The target is a four helix bundle protein from Gemmatimonadota, and the binder is a nanobody of 119 residues. All structures and binding outcomes here are computed, not measured.

Target sequence: MGDFRKLVAWQEAKRLAVLSRDAISTLPRDEAFALGAQWRRAAYSVSLNIAEGATQSSPRQFRRYLEIAKGSLDELQGVLELAEALGYVSGTRLSELRLARTHCARLVTGLTRRIAALSGNASPRNASSGNR

Starting nanobody: QWQLVESGGGLVQAGGSLRLSCTASGFTVSGFFFGWYRQTAGNEREWVAFITSIDNTSYADSVKGRFTISRDNAKNTVYLQMNSLKPEDTAVYYCATFDERSLDDKVYWGQGTPVTVSS

Predicted starting complex, target first:
């Protein structure tokens, strides 16, 4: 049995968590339990849910955990936009955070879709049939 | 270009064993997710077994303890070892795959290999 730490999606989620921790440490003190707390919760949730899903075994359960991770990645997009608007992050740090979040979101979304296609549908998936 | 070919199906008596093979061409099986699925006439495909790109394995409750999925990189093949077969295991068996690192949503399917388990 393999190790979730070898999953590419998990590795990118870990990188996003580290970048997030570093950025959160530079927030004003009064944000530690406000924006900082929301940011930390969302960032850690991504990697933790990928890891949990990978150990659950069934494709359906794996997909459910990936959907939770995707929701947290969507929240982080809003967190980064707000952090920029409030002047807390900019420049190279913001660019790295956006790239890591976007890359992780694409990996998680693609994995979720392909696992869903494998999880009991009657035929090979037709990706063009509506909202995804 | 990319192909999956299932083989090893056939007729077997209840309690018997079969090993199904899914051989890939055009790509190596290492680093890919694979699943085995089965379908009876008039029903949707049912998931049977799954192996991740990192060799985590999982099974449907109906086959757990009887079926084993495995990967052989040297033969570029994924197997389904089916033991203690029951008539309700009768189906056409398919393998399917995708690459974890791909950003598209494509899943590749084999054409299937029929298995009949007689009582």
């Amino acid at each position: 049995m393999g190790d979730f730490r070898k999953l590419v999606a998990w590795q990118e989620a870990k990188r996003l968590a580290v970048l997030s921790r570093d950025a959160i440490s530079t927030l004003p003190r009064d944000e530690a339990f406000a924006l900082g707390a929301q940011w930390r919760r969302a960032a850690y949730s991504v990697s933790l849910n990928i890891a949990e899903g990978a150990t659950q075994s069934s494709p359906r359960q794996f997909r459910r955990y990936l959907e939770i991770a995707k929701g947290s990645l969507d929240e982080l997009q809003g967190v980064l936009e707000l952090a920029e608007a409030l002047g807390y992050v900019s420049g190279t740090r913001l660019s790295e955070l956006r790239l890591a979040r976007t890359h992780c979101a694409r990996l998680v979304t693609g994995l979720t879709r392909r696992i869903a296609a494998l999880s009991g549908n009657a035929s090979p998936r037709n990706a063009s049939s509506g909202n995804r | 270009q990319w192909q999956l070919v299932e083989s090893g199906g056939g007729l077997v008596q209840a309690g018997g064993s079969l090993r199904l093979s899914c051989t890939a061409s055009g790509f190596t099986v290492s680093g890919f997710f694979f699943g085995w699925y089965r379908q009876t006439a008039g029903n949707e495909r049912e998931w049977v077994a799954f192996i991740t790109s990192i060799d985590n394995t999982s099974y449907a409750d109906s086959v757990k303890g009887r079926f084993t999925i495995s990967r052989d990189n040297a033969k570029n093949t994924v197997y389904l070892q089916m033991n203690s077969l029951k008539p309700e295991d009768t189906a056409v068996y398919y393998c399917a795959t995708f690459d974890e690192r791909s950003l598209d949503d494509k899943v590749y399917w084999g054409q299937g290999t029929p298995v009949t388990v007689s009582s």

Numbering runs sequentially along each chain, not by an antibody scheme. The nanobody's Phe33, Phe50 and Phe98 cover a hydrophobic patch formed by target Pro59, Phe62, Leu111, Ile115 and Leu118. In CDR2, Ile54 and Asn56 hydrogen bond to the target's N-terminal backbone. In CDR3, Glu100 bonds to the backbone of target Val8 and Ala9, while the loop's own backbone holds target Arg114, which also forms a salt bridge with binder Asp104.

## Round 1: Ile54 and Arg101

Ile54 to Pro with Arg101 to Trp is predicted to reduce affinity. In the baseline, Ile54 lies against target Gly2, Asp3 and Leu7 and shares a backbone hydrogen bond with that glycine, while Arg101 rests on target Val8. The variant cannot be placed reliably. Proline lacks a backbone NH and tryptophan is bulky, so either edit could be responsible. Both are dropped.

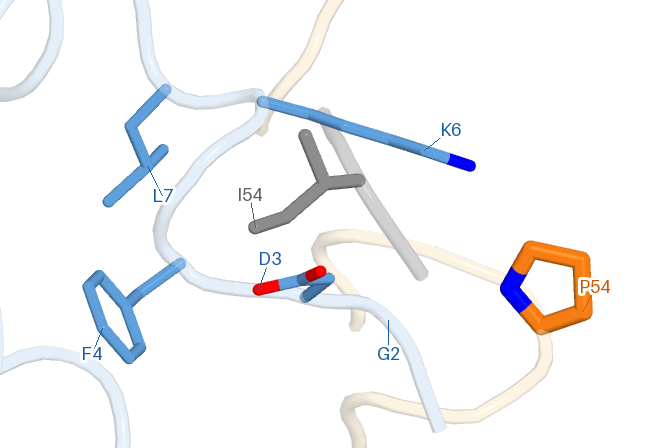
Ile54 to Pro, overlaid on the earlier pose, with the old side chain gray, the new one orange and target residues including Gly2, Asp3 and Leu7 blue. Here and below, any dashes link polar atoms that lie close in one sampled model; the text counts only contacts that most of the models share.

## Round 2: Arg101

Introduce Arg101 to Asp and what you get is a decline in predicted binding. The variant has no dependable pose. Aspartate may be too short to reach target Val8, and its charge may sit badly beside binder Asp99 and Glu100. Arg101 stays.

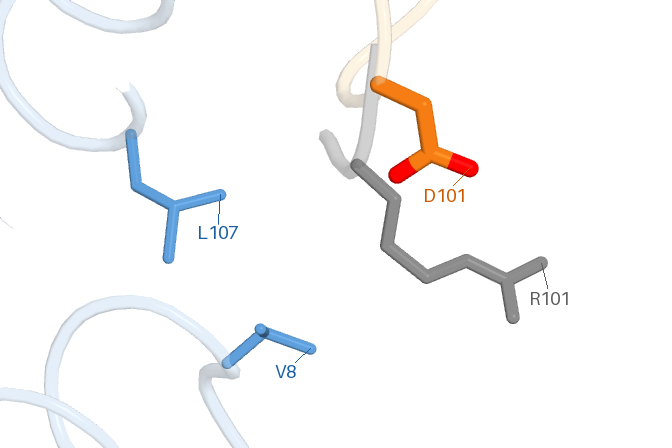
Arg101 to Asp, overlaid on the earlier pose, with target Val8 and Leu107.

## Round 3: Ser102

Ser102 to Asp seems to enhance modelled affinity. Both residues hydrogen bond to target Arg114 through their backbone, and binder Glu100 now also reaches target Leu111. A negative charge may suit the nearby arginine or help settle the loop, though no salt bridge appears at this position. Asp102 joins the baseline.

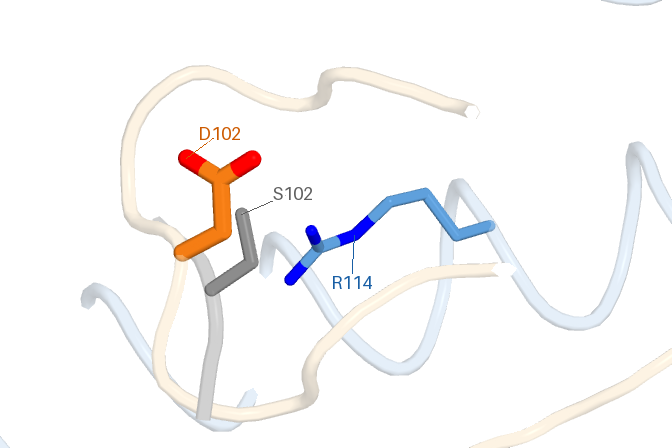
Ser102 to Asp beside target Arg114.

## Round 4: Val29 and Gly31

In the predictions, Val29 to Ile with Gly31 to Asn appears to boost binding. Neither original CDR1 residue has a lasting contact with the target. Ile29 has none either, and Asn31 only grazes target Lys6 and Val8. The pair may steady the loop, but their contributions cannot be separated. Both carry forward.

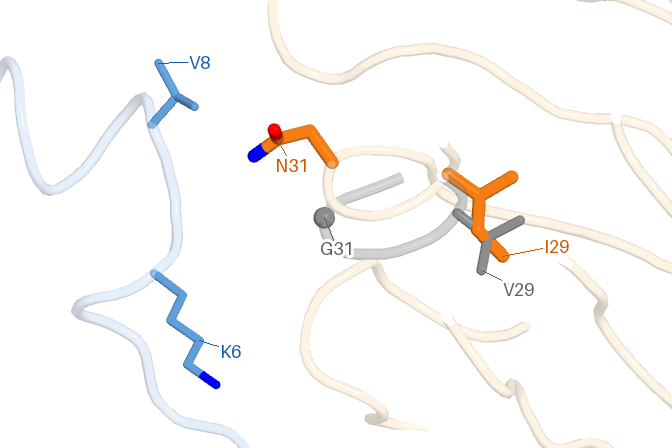
Gly31 to Asn and Val29 to Ile, with target Lys6 and Val8.

## Round 5: Ser30

Ser30 to Lys is computed to be about affinity-neutral. Neither side chain engages the target consistently, which probably explains why the added length and charge matter so little. The baseline keeps Ser30.

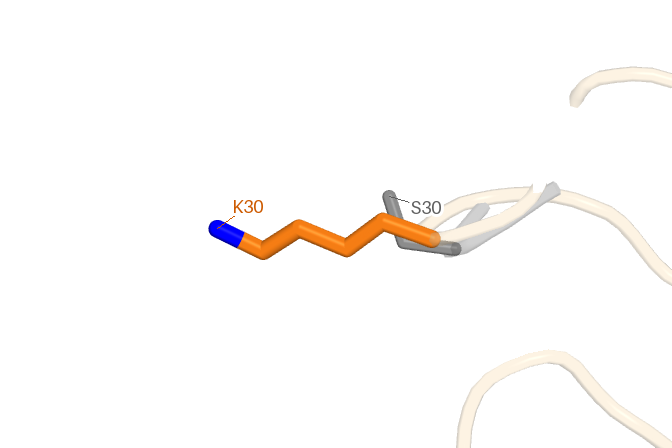
Ser30 to Lys, with no target residue near enough to show.

## Round 6: Thr52

Change Thr52 to Phe and predicted binding declines. Both side chains meet target Phe62, but contacts shift elsewhere. Binder Tyr37 and Trp47 lose hydrogen bonds to the backbone of target Ala117 and Leu118, respectively, and Trp47 leaves target Ser119. New contacts from binder Trp2, Ser58 and Val107 apparently do not compensate. The larger ring may nudge the nanobody out of position. Thr52 is retained.

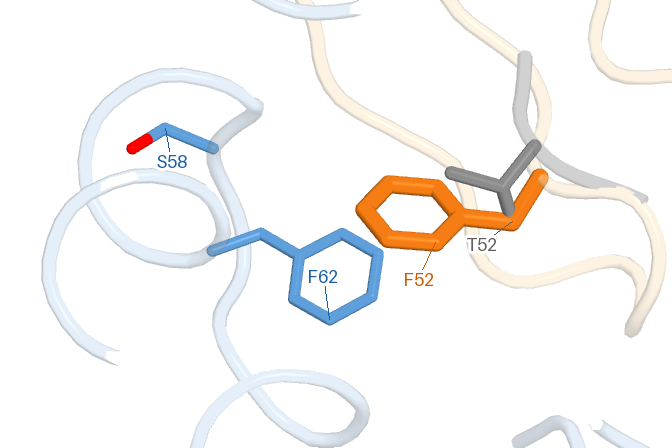
Thr52 to Phe near target Ser58 and Phe62.

## Round 7: Thr97 and Leu103

Thr97 to Gln with Leu103 to Ile seems to diminish computed affinity. Binder position 97 only brushes target Leu118 either way. Ile103 keeps the leucine's contacts with target Arg106 and Leu107 but loses target His103, and binder Glu100 loses its bond to target Ala9. Isoleucine branches closer to the backbone and may fit this helix less well, though the glutamine could also be the cause. Neither edit is kept.

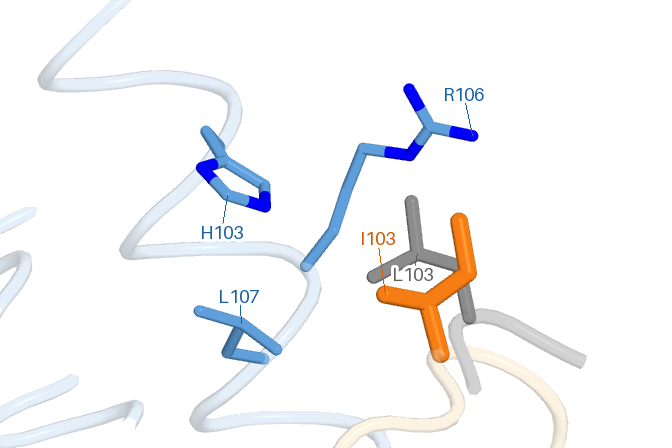
Leu103 to Ile with target His103, Arg106 and Leu107.

## Round 8: Val107

As modelled, Val107 to Asn appears to compromise binding severely. Valine sits against target Arg114, whereas asparagine only skims it and target Asn126. Binder Thr52 also leaves target Phe62, although binder Trp2 gains contact with target Gly130. A nonpolar side chain probably supports the arginine's hydrocarbon stem better than an amide does. Val107 stays.

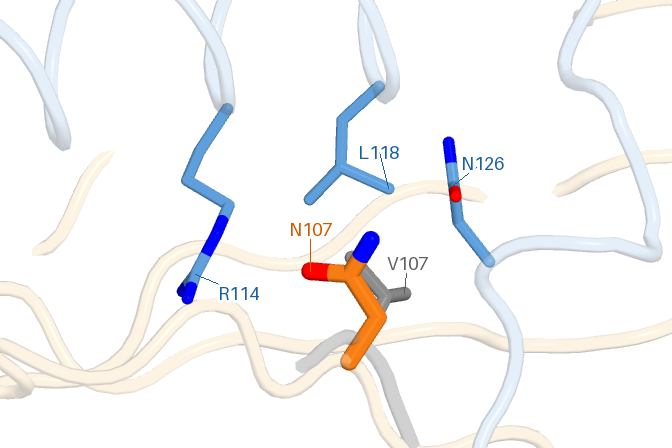
Val107 to Asn among target Arg114, Leu118 and Asn126.

## Round 9: Phe32

Phe32 to Asn is predicted to be affinity-enhancing. Neither residue makes a persistent target contact, so the interface offers no direct explanation. A smaller, polar residue may help CDR1 position the neighbouring Phe33. Asn32 enters the baseline.

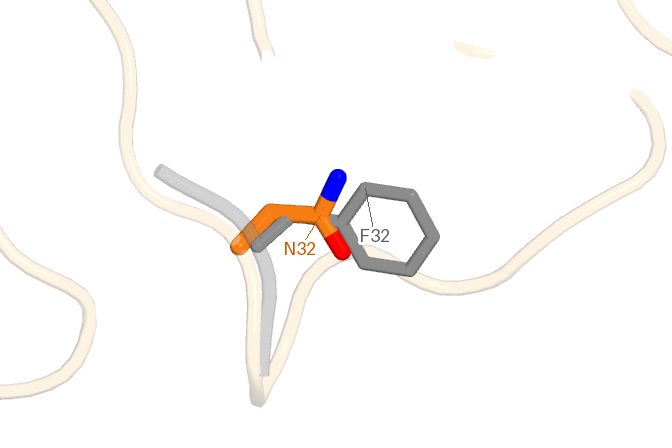
Phe32 to Asn, with no target residue in drawing range.

## Round 10: Glu100

Introduce Glu100 to Phe and the result is a steep decline in expected binding. Glutamate fits against target Leu7, Val8 and Leu111 while hydrogen bonding to the backbone of target Val8 and Ala9. A phenyl ring cannot make those bonds, which may be why the variant has no reliable placement. The edit is dropped.

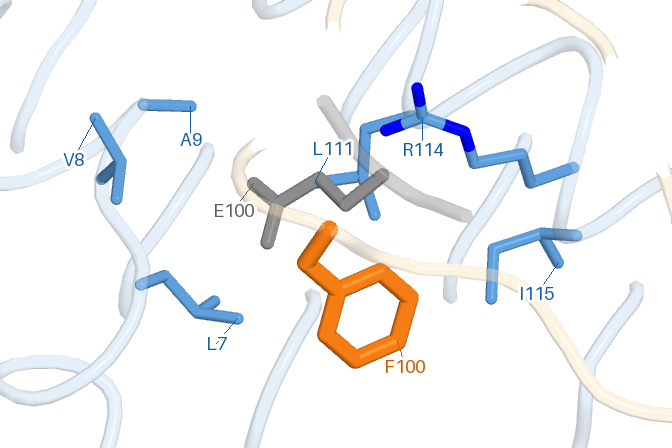
Glu100 to Phe with target Leu7, Val8, Ala9 and Leu111.

## Round 11: Gly35 and Asp102

Gly35 to Asn with Asp102 to Ile seems to diminish predicted affinity greatly. Asn35 presses on target Leu118, which glycine scarcely reached, and Ile102 keeps the backbone bond to target Arg114. Binder Phe50 and Phe98 both lose target Ile115, and binder Trp47 shifts from target Ser119 to Pro59. Crowding near the aromatic cluster, loss of the negative charge, or both could be at work. The baseline is unchanged.

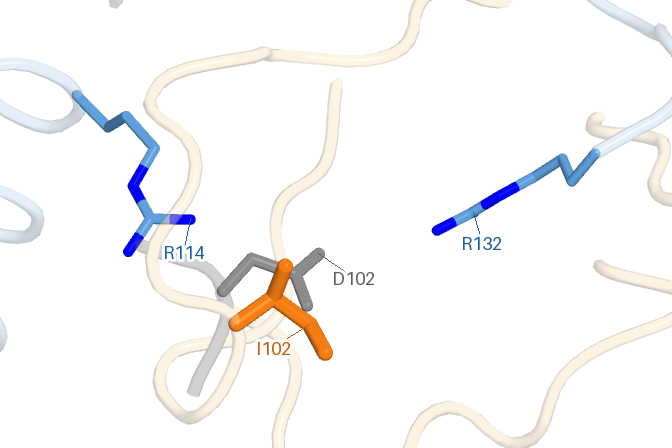
Asp102 to Ile with target Arg114 and Arg132.

## Round 12: Phe33

By the calculation, Phe33 to Tyr appears to compromise binding heavily. Phenylalanine nests among target Leu7, Phe62, Leu111 and Ile115. Tyrosine loses the first of these, and binder Glu100 loses both its bond to target Ala9 and its contact with target Leu111. The added hydroxyl probably fits poorly in so hydrophobic a site. Phe33 remains.

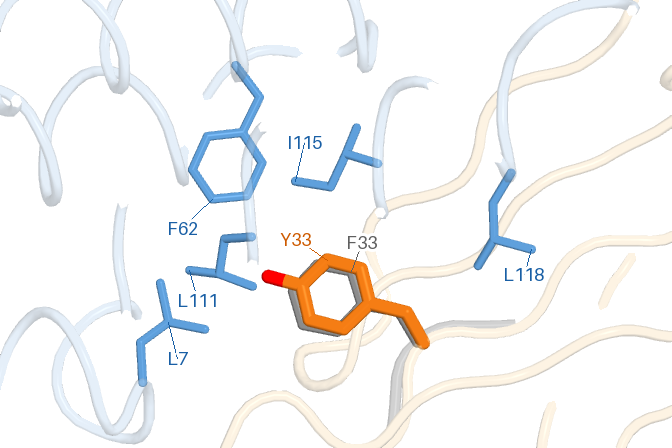
Phe33 to Tyr among target Leu7, Phe62, Leu111 and Ile115.

## Round 13: Asn56 and Leu103

Asn56 to Gln with Leu103 to Tyr is computed to be strongly affinity-reducing. Asn56 bonds to the backbone of target Gly2 and Ala54. The longer glutamine instead leans on that alanine and bonds to the backbone of target Gln56. Tyr103 adds target His103 to its contacts, while binder Glu100 loses its hold on target Ala9 and Leu111. The lost hydrogen bonds may explain the decline, but neither edit can be singled out. Both are discarded.

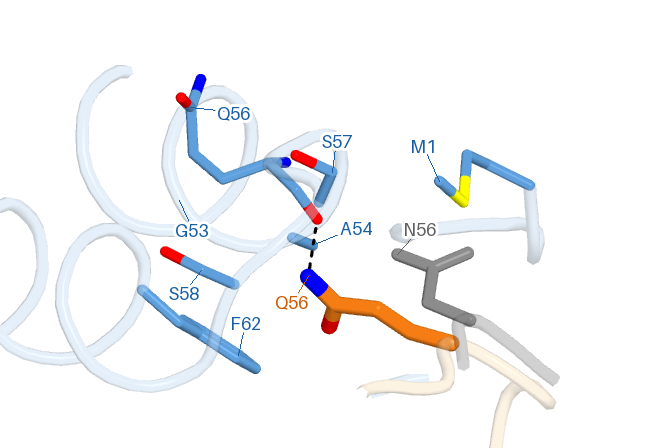
Asn56 to Gln near target Ala54, Gln56 and Ser57.

## Round 14: Asn32

Change Asn32 to Tyr and modelled binding falls sharply. Neither residue has steady contact with the target, so the cause is presumably indirect. With both phenylalanine and tyrosine trailing asparagine, an aromatic ring here may distort CDR1. Asn32 stays.

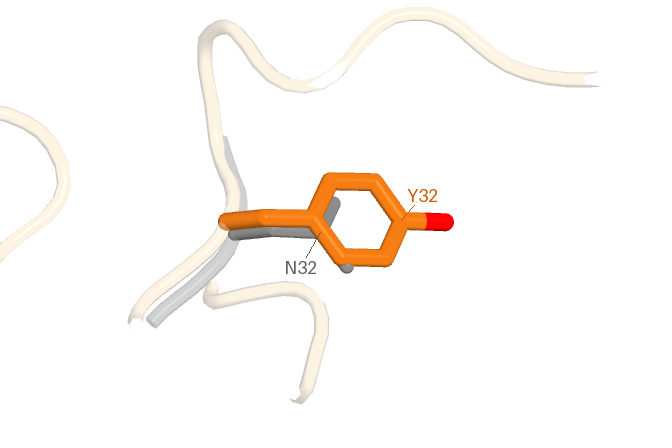
Asn32 to Tyr, with no target residue close enough to draw.

## Round 15: Asn56

Asn56 to Trp seems to diminish predicted affinity. Tryptophan spreads over target Gln56 through Pro59 and Phe62, and bonds to the backbone of target Gln56, but gives up the bonds to target Gly2 and Ala54. Asparagine's short polar bridge between two target segments appears to be worth more than the broader contact. The baseline keeps Asn56.

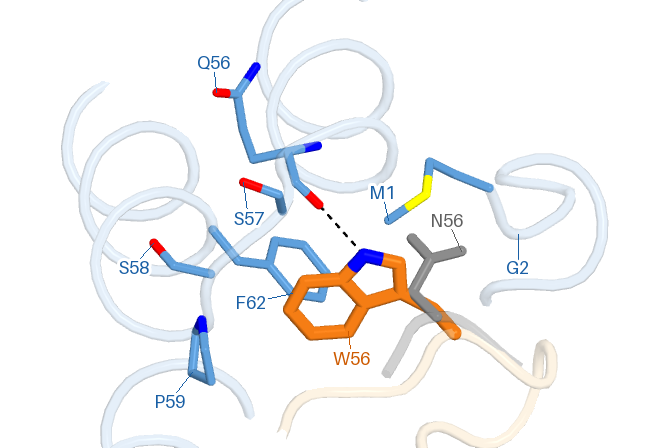
Asn56 to Trp with target Gly2, Gln56, Pro59 and Phe62.

## Round 16: Phe50 and Asp99

In the predictions, Phe50 to Ser with Asp99 to Ala appears to weaken binding drastically. In the baseline, Phe50 covers target Pro59, Ile115 and Leu118, and Asp99 bonds to target Arg114 through its backbone. No trustworthy pose emerges for the variant. Alanine could in principle keep a backbone bond, making the missing ring a plausible cause, but neither edit is tested alone. Neither carries forward.

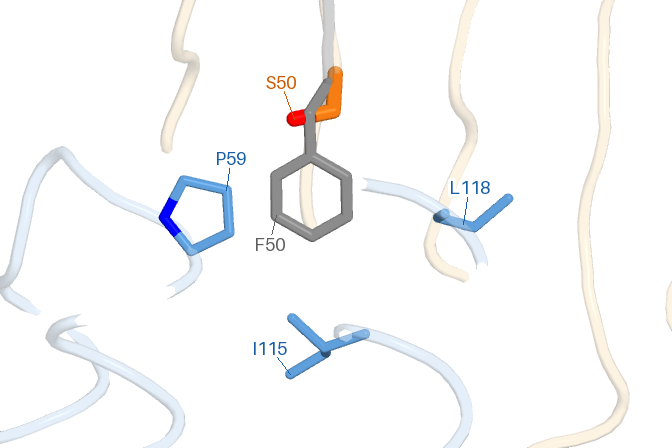
Phe50 to Ser, overlaid on the earlier pose, with target Pro59, Ile115 and Leu118.

## Round 17: Glu100

Glu100 to Pro is predicted to be strongly affinity-reducing. As with phenylalanine here, the variant cannot be positioned with confidence. Both replacements remove the carboxylate suited to the backbone of target Val8 and Ala9, which suggests a shared cause, and proline may also bend CDR3. Glu100 is retained.

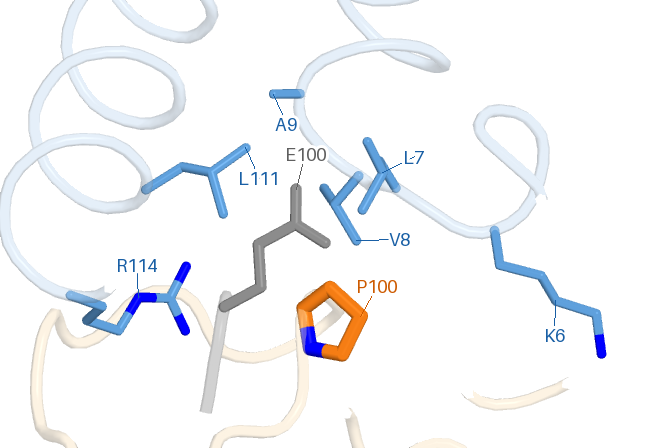
Glu100 to Pro with target Leu7, Val8, Ala9 and Leu111.

## The resulting design

The best design is the baseline set in round 9, carrying Val29 to Ile, Gly31 to Asn, Phe32 to Asn and Ser102 to Asp. It is predicted to bind far better than the start, and its interface is modelled with confidence.

Final nanobody: QWQLVESGGGLVQAGGSLRLSCTASGFTISNNFFGWYRQTAGNEREWVAFITSIDNTSYADSVKGRFTISRDNAKNTVYLQMNSLKPEDTAVYYCATFDERDLDDKVYWGQGTPVTVSS

The central contacts persist. Binder Asp105 now forms a salt bridge with target Arg113, while the starting one between binder Asp104 and target Arg114 is absent. Framework residues Gln1, Trp2 and Arg45 meet the target's C-terminal tail.

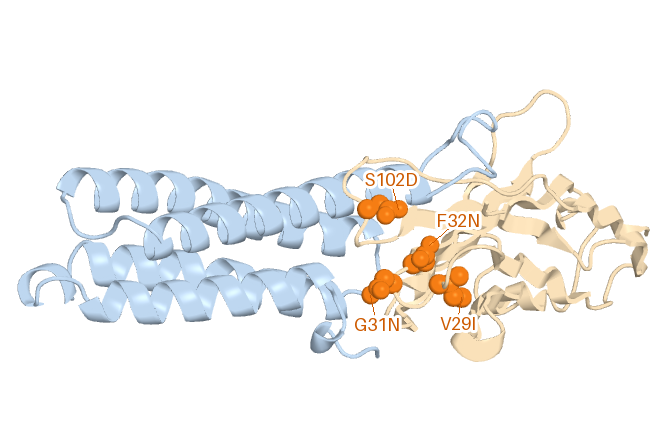
The final complex, with the target pale blue, the binder pale orange and side chains that differ from the start as orange spheres.

## What this target wants

The predictions favor a nonpolar aromatic core of binder Phe33, Phe50 and Phe98 over the patch around target Phe62, Leu111, Ile115 and Leu118. The evidence is clearest for Phe33, where even an added hydroxyl is costly. Phe50 is edited only in a pair, and the case for Phe98 rests on contacts alone.

Around that core, they favor short or acidic polar side chains that bond to target backbone, namely binder Asn56 and Glu100. Target Arg114 is best served by CDR3 backbone bonds, a nonpolar Val107 and an acidic Asp102. The other gains come from CDR1 positions with little or no target contact, notably a small polar residue at 32.

On the binder, the predictions argue against aromatic rings at 32, 52 and 56, phenylalanine or proline at 100, charge reversal at 101 and a polar amide at 107. They also disfavor buying extra contact area at the expense of existing hydrogen bonds to the target's backbone.